# Nanobody design against a polyhydroxyalkanoic acid system protein

The target was a polyhydroxyalkanoic acid system protein from Planctomycetia.

Target sequence, possibly a single domain: MANYYVVVPHALGQDEALARLQRFLEDIERRYAPQVSDVRGEWEQNRLEFGFVASGLSIDGAMVVEHESVEVSGPLPLIAAMFRGRIEQTIRDELARLLQ

Starting nanobody, numbered sequentially rather than by an antibody scheme: EVQLVESGGGLVQAGGSLRLSCAASGSASFGFWARWYRQAPGKQRELVASISRGGSTYYVDSVKGRFTISRDNAENTLYLQMNSLKPEDTAVYYCWDKEPGIRGPEYWGQGTQVTVSS

Computed backbone of the complex, before any changes:
């Protein structure tokens, strides 16, 4: 099983970053439809557990908001490994947008 | 109607093991992420472990290396294997599930008591 991993630094502090990232899943769903669908997730403190379907493949992951960074990671089914770079860039772009 | 039913709790000596089960019934199936929480007397409910449908797991630091979460998607059942139990693990353990969607409703079981004696 391959995986994906993104780390984006920020200088907002944890509380401000958490507030901005509340819209993360909704923004991904809106911006990348119809290529991304069935978006779902739930926060627990500073950890967002999420899932979605991209190009017919079920992707899961978690986002952890720290004081100076945000980390997003998850497994990729072997068939999805060729899309790792695209997945990571999408997450990185959306995080950069929300954390700026 | 969604019902989550925990079982497998009990009284055990420190160092012992227990295996908790949570069955989802009715029209429910465990969602993309399923979780175990616990609540000790006089404390807030806290996350213990979570698992995705694809098998990704997360554990809080206090249980890492001792607890193992698992799920059987075909049997619609969530498990928590608890090893090397400590008195600090004494709590009511709850399973948790959420309906699909970013804002779907969440569901809790009634809980199963775990008591660890020294």
């Amino acid at each position: 099983m391959a995986n994906y991993y993104v780390v984006v630094p920020h200088a907002l502090g944890q509380d401000e970053a958490l507030a901005r990232l509340q819209r993360f899943l909704e923004d991904i769903e809106r911006r990348y439809a119809p290529q991304v669908s069935d978006v779902r997730g739930e926060w627990e403190q500073n950890r967002l557990e999420f899932g979605f379907v991209a190009s017919g493949l079920s992707i899961d992951g978690a986002m952890v908001v720290e004081h100076e960074s945000v980390e997003v990671s998850g497994p990729l089914p072997l068939i999805a490994a060729m899309f790792r770079g695209r997945i990571e860039q999408t997450i990185r772009d959306e995080l950069a947008r929300l954390l700026q | 109607e969604v019902q989550l039913v925990e079982s497998g709790g009990g009284l055990v000596q420190a160092g012992g093991s227990l295996r908790l089960s949570c069955a989802a019934s009715g029209s429910a199936s465990f969602g993309f992420w399923a979780r175990w929480y616990r609540q000790a007397p006089g404390k807030q409910r806290e996350l213990v472990a979570s698992i995705s449908r694809g098998g990704s797991t997360y554990y809080v630091d206090s249980v890492k290396g001792r607890f193992t979460i698992s799920r059987d998607n075909a049997e619609n059942t969530l498990y928590l294997q608890m090893n090397s139990l400590k008195p600090e693990d004494t709590a009511v353990y709850y399973c948790w599930d959420k309906e699909p969607g970013i804002r779907g409703p969440e569901y809790w079981g009634q809980g199963t008591q775990v008591t660890v004696s020294s």

All structures and binding effects described here were predicted by computation, and none were measured.

## CDR1 and CDR2 against the target's strands

Swapping in R35->Q, S52->I and G101->S was predicted to leave the nanobody a much weaker binder than the starting design. In CDR1, R35 had formed a salt bridge with target E49 and hydrogen bonded to the backbone of target E42. In CDR2, S52 had hydrogen bonded to target D60, while G101 in CDR3 only grazed the target. Glutamine lacks arginine's charge and isoleucine lacks serine's hydroxyl, so either could have cost a polar anchor. The variant could not be placed reliably, and the starting design was kept.

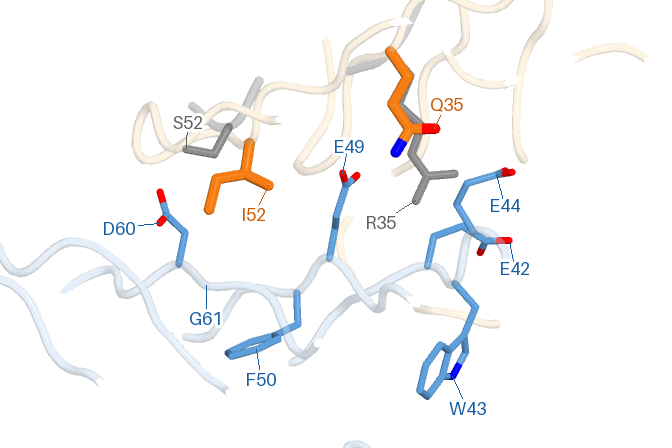
R35->Q and S52->I, laid onto the earlier pose near target E42, E49 and D60, with old side chains gray, new ones orange and target residues blue. Only one of the repeated predictions is pictured each time, with dashes for its possible hydrogen bonds; the text goes by what most predictions agree on, which may be fewer bonds.

With G54->Q in CDR2, predicted engagement with the target intensified. The glycine had only brushed target D60. Glutamine reached the backbone of target S58 with a hydrogen bond and rested against target D60 and P77, while its own backbone bonded to D60. A long, neutral, polar side chain apparently made use of surface that glycine left uncovered. This variant became the working design.

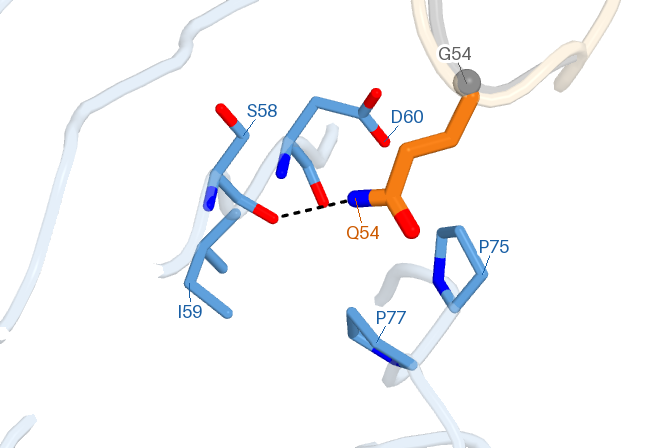
G54->Q beside target S58, D60 and P77.

For F32->V, S50->N and S56->W together, the computed binding outlook was strongly negative. The ring of F32 in CDR1 had lain against target R40, G51 and F52, a span that valine would struggle to cover. In CDR2, S50 had hydrogen bonded to target E49, and S56 had sat at the fringe of target D60 and P75. Both serines gave way to larger residues, which may have crowded the interface. No dependable pose emerged to separate these explanations, and the working design stood.

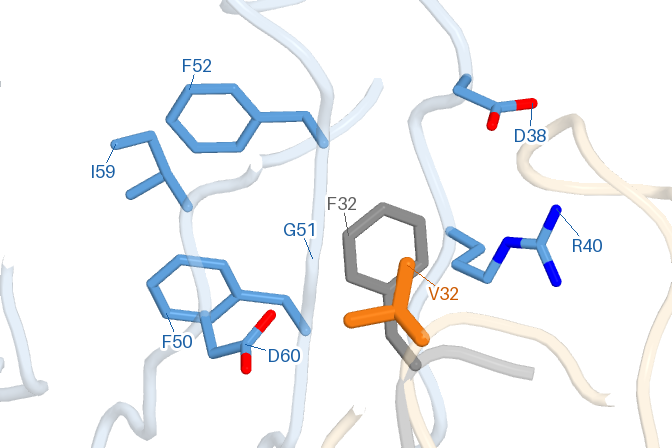
F32->V near target R40, G51 and F52.

The combination F32->W, S50->G and P100->I left the modelled hold on the target far looser than that of the working design. Tryptophan put a larger ring at binder position 32, and glycine removed the hydroxyl that had bonded to target E49. Isoleucine replaced a CDR3 proline that had leaned on target R40 and probably stiffened its loop. The complex was again too uncertain to assign a cause, and all three substitutions were dropped.

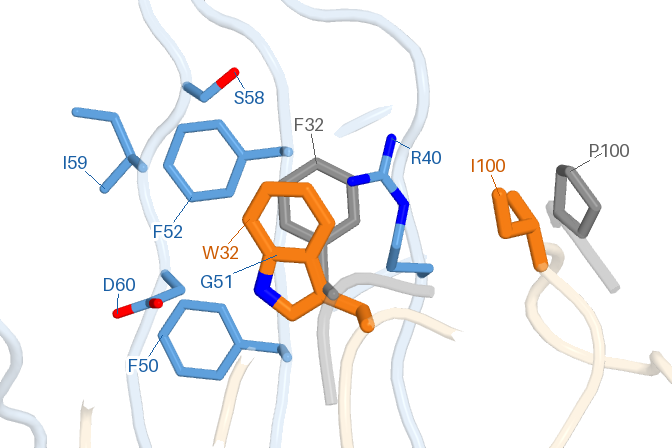
F32->W and P100->I with target R40, F50, G51 and F52.

Introducing F32->Y, W33->F and K98->R was expected to make the nanobody a stronger binder. Tyrosine kept a ring against target R40 and added a hydroxyl, forming hydrogen bonds with target R40 and D60. Its CDR1 neighbor W33 had bonded to the backbone of target F50 and G61. Phenylalanine gave up those bonds but lay across target R40, G41, E42, E49 and F50. In CDR3, arginine preserved the lysine's salt bridge with target E42, though not its bond to the backbone of target G41.

CDR2 also adjusted: binder S56 gained a hydrogen bond to target D60, and binder Q54 exchanged its bond to target S58 for simple packing. The gain could not be credited to any one substitution, and all three entered the working design.

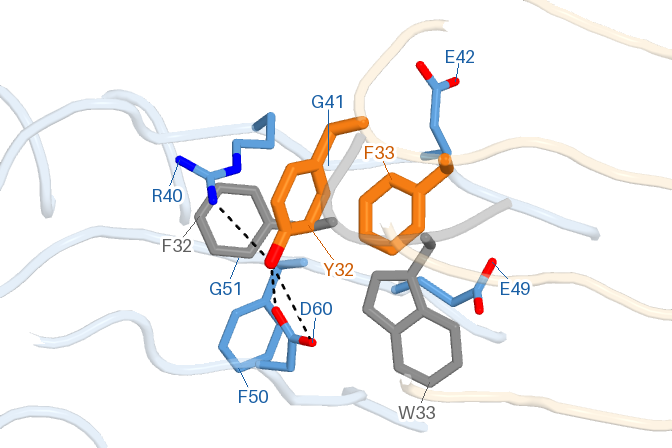
W33->F and F32->Y against target R40, E42, E49, F50 and D60.

The Y32->N variant's predicted engagement faded sharply. Asparagine still touched target R40, but it lost the tyrosine's hydrogen bonds to R40 and D60 and no longer lay against D60. A new bond from binder Q54 to target R40 did not compensate. Polarity alone seemed insufficient here, probably because the ring supplied both surface and reach. Y32 stayed.

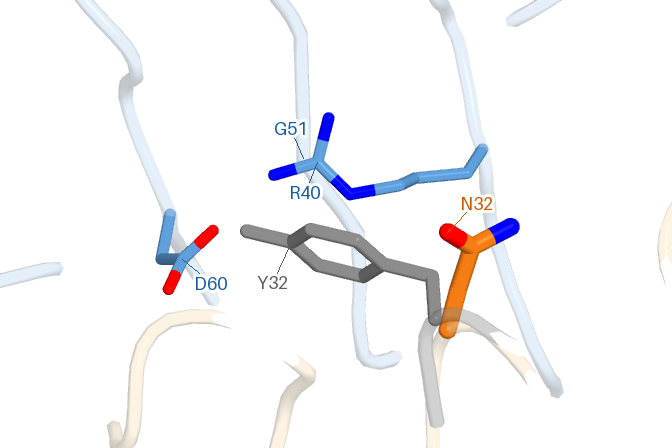
Y32->N near target R40 and D60.

## Around target V39, R40 and E42

The computed binding outlook for I102->Q in CDR3 was positive. In the starting design this isoleucine had rested on target L25, E26 and V39, but in the working design it had no consistent partner. Glutamine merely skimmed target V39, so the contacts did not explain the improvement. One possibility was that a polar residue better suited a position now exposed to water. Q102 was carried forward.

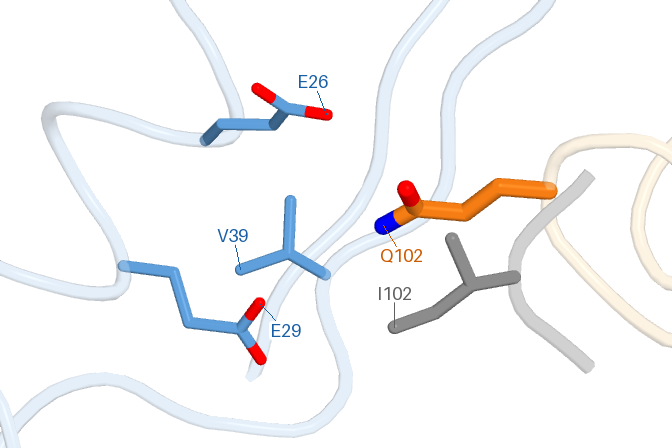
I102->Q near target E26 and V39.

R53->Y in CDR2 left the modelled hold about as it was. The arginine had sat close to target R40, pairing two positive charges. Tyrosine removed that pairing but found no lasting contact of its own, and binder Q54 lost its hydrogen bond to target D60. The effects may have cancelled, or the repulsion may have been mild to begin with. The working design retained R53.

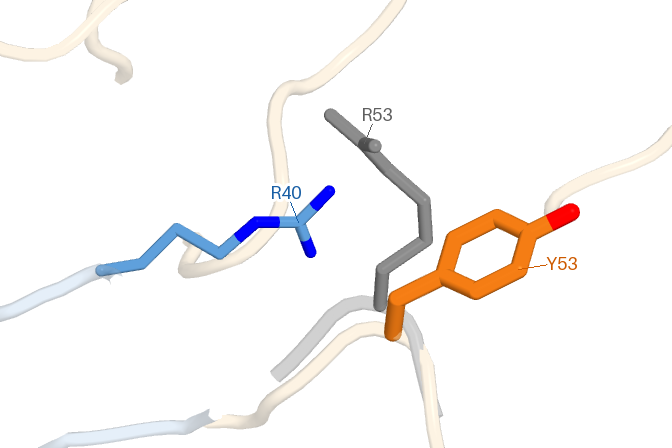
R53->Y near target R40.

Swapping in R98->E was predicted to give a far weaker binder. The CDR3 arginine had lain along target E42 and formed a salt bridge with it, whereas glutamate placed one negative charge beside another. The disturbance extended to CDR1, where F33 lost contact with target R40 and G41, and R35 lost a bond to the backbone of target W43. Since lysine and arginine had both paired with E42, positive charge was the likely requirement. R98 was kept.

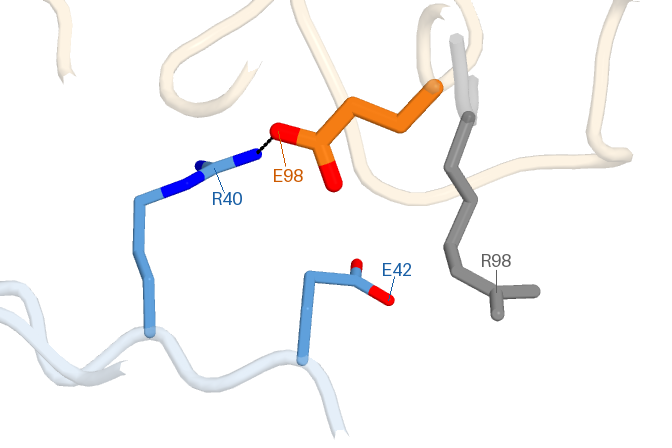
R98->E beside target R40 and E42.

## The D60 patch and the flanks of the site

With Y32->Q, S52->H and Q54->T, engagement was predicted to fall steeply. All three original binder residues had hydrogen bonded to target D60. Their replacements could also form hydrogen bonds, but with different geometry: glutamine had no ring, histidine was much bulkier than serine, and threonine was shorter than glutamine. The arrangement around D60 may have depended on those shapes, although no trustworthy pose was available to confirm it. The variant was set aside.

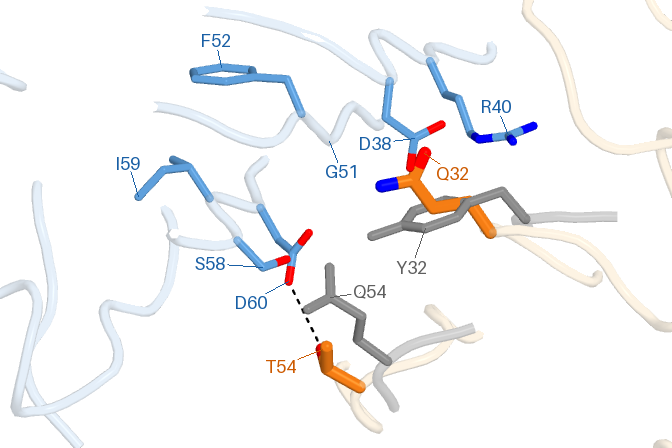
Y32->Q and Q54->T near target R40, S58 and D60.

For Y32->F, F33->Y and Y58->N, the modelled binding outlook was decidedly negative. The first two substitutions effectively moved a hydroxyl from binder position 32, where it had bonded to target D60, to position 33, where the ring lay against the target's strands. The third removed a CDR2 ring from target R47. The variant had no well-defined placement. Earlier designs had bound in the models with F32, which suggested that its return was not the whole explanation. The working design was unchanged.

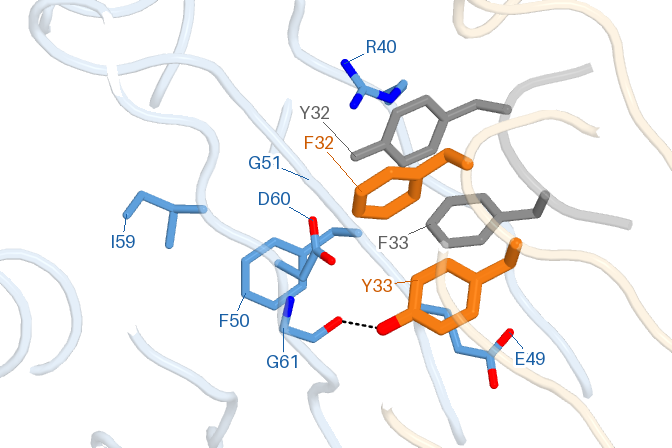
F33->Y and Y32->F near target R40, E49, F50 and D60.

F30->G, Y58->N and Q102->I together left the predicted hold much looser. Binder position 30 in CDR1 had no stable target contact before or after. N58 still touched target R47 and added a hydrogen bond to it. I102 settled against target E26, with which binder R103 also gained a salt bridge.

These added contacts did not account for the decline. Restoring isoleucine undid an earlier favorable substitution, glycine may have made CDR1 more flexible, and asparagine offered less surface than tyrosine, but their shares could not be separated. None was adopted.

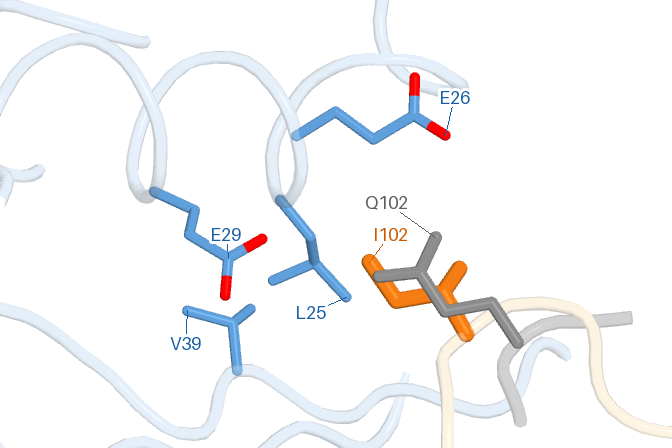
Q102->I near target L25, E26 and V39.

## The CDR1 side chains

Putting in Y32->E was expected to leave the nanobody a much weaker binder. Glutamate formed a salt bridge with target R40, but it also brought negative charge close to target D60, where tyrosine had made a hydrogen bond. Because this binder position lay between opposite charges, attracting one apparently meant repelling the other. The loss of the ring may have added to the cost, and tyrosine was retained.

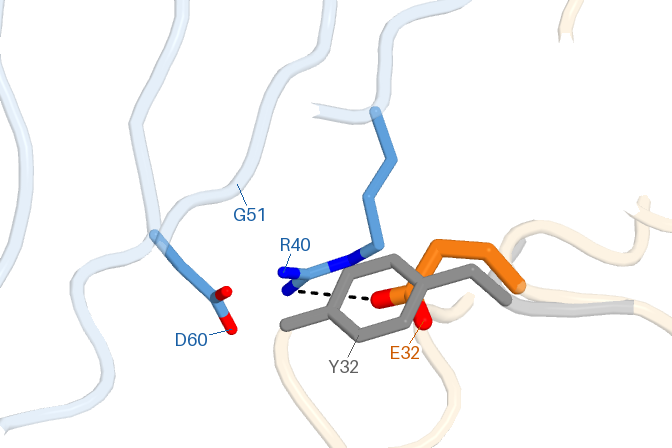
Y32->E near target R40 and D60.

The F33->M variant's computed engagement dropped markedly. Methionine kept contact with target E42 and E49 but not with R40, G41 or F50. Binder Y32 picked up bonds to the backbone of target F50 and G51, while binder Q54 lost its bond to target D60. Both tryptophan and phenylalanine had covered F50, suggesting that a broad ring suited this stretch better than a slender, flexible chain. F33 remained.

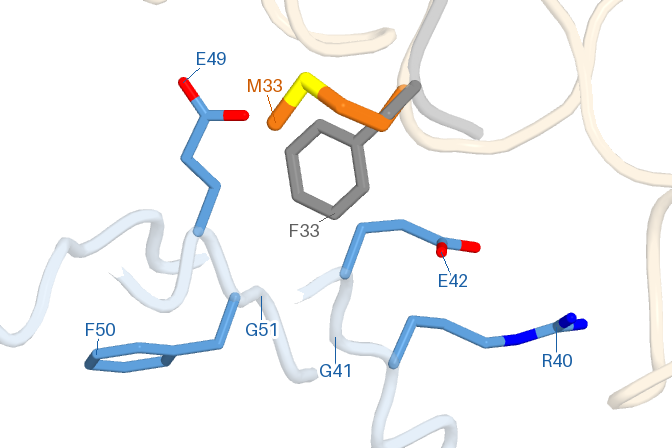
F33->M against target R40, G41, E42, E49 and F50.

The predicted binding outlook for Y32->N, now in a design carrying Q102, was negative, though less severely than before. Asparagine again touched target R40 without reaching target D60, and binder Q54 traded its hydrogen bond to D60 for one to R40. The agreement across two backgrounds supported the inference that asparagine was too small to span this site. The substitution was not kept.

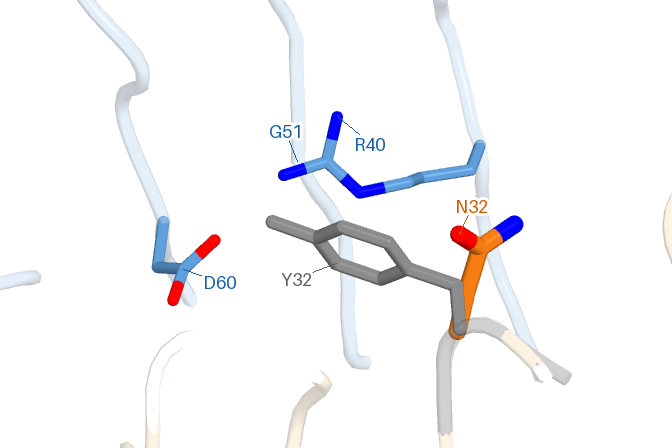
Y32->N in the Q102 background, with target R40, G51 and D60.

R35->G left the modelled hold far looser than that of the working design. The arginine had formed salt bridges with target E44 and E49 and hydrogen bonds to the backbone of target E42 and W43. Glycine could provide none of these side-chain interactions, and no credible pose was found. As a lone substitution, it pointed to R35 as an anchor, consistent with the earlier variant containing R35->Q. The working design kept its arginine.

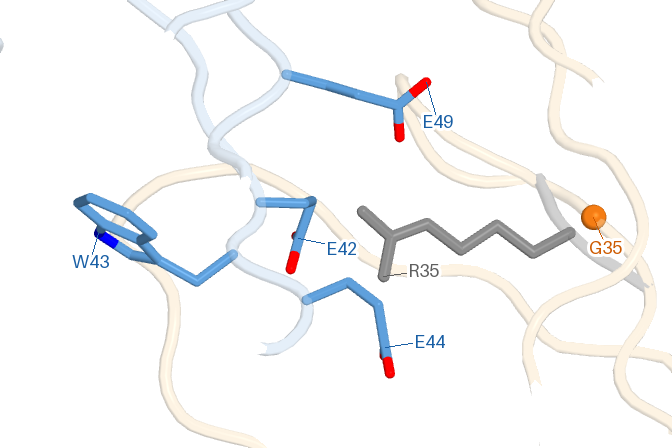
R35->G, laid onto the earlier pose beside target E42, W43, E44 and E49.

## The complex as a whole

The best design carried F32->Y, W33->F, G54->Q, K98->R and I102->Q. It had a confidently modelled interface and was predicted to bind far better than the starting nanobody.

Final sequence: EVQLVESGGGLVQAGGSLRLSCAASGSASFGYFARWYRQAPGKQRELVASISRQGSTYYVDSVKGRFTISRDNAENTLYLQMNSLKPEDTAVYYCWDREPGQRGPEYWGQGTQVTVSS

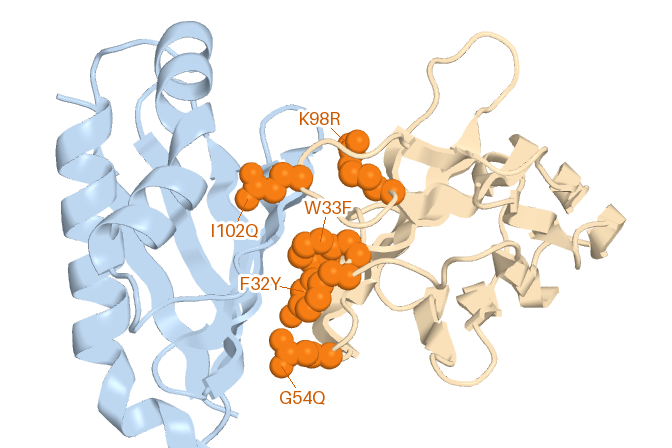
The final complex, with the target pale blue, the binder pale orange and the side chains that differ from the start shown as orange spheres.

## What the target wants from a binder

The predictions favored positive charge facing the acidic residues on the target's strands. Binder R35 served target E44 and E49, and binder R98 served target E42. Beside these, they favored aromatic rings: tyrosine at binder position 32 to span target R40 and D60, and phenylalanine at 33 to cover the adjoining strand surface.

Around target D60, the favored arrangement used neutral hydrogen-bonding residues, with binder Q54 joining S52 and S56. Further support came from binder S50 at target E49, Y58 at R47, W96 at E42, and framework Y37 and L47 at E44. Neither these nor S52 and S56 were changed alone, so their individual importance remained uncertain. At the periphery, glutamine was preferred to isoleucine at binder position 102, and position 53 tolerated either arginine or tyrosine.

The models argued against stripping the side chain from binder R35, placing glutamate next to target E42 or D60, and exchanging the rings at binder positions 32 and 33 for smaller or more flexible groups. They also cautioned against trusting a new salt bridge or hydrogen bond by itself, since several variants gained one and were still predicted to bind less well.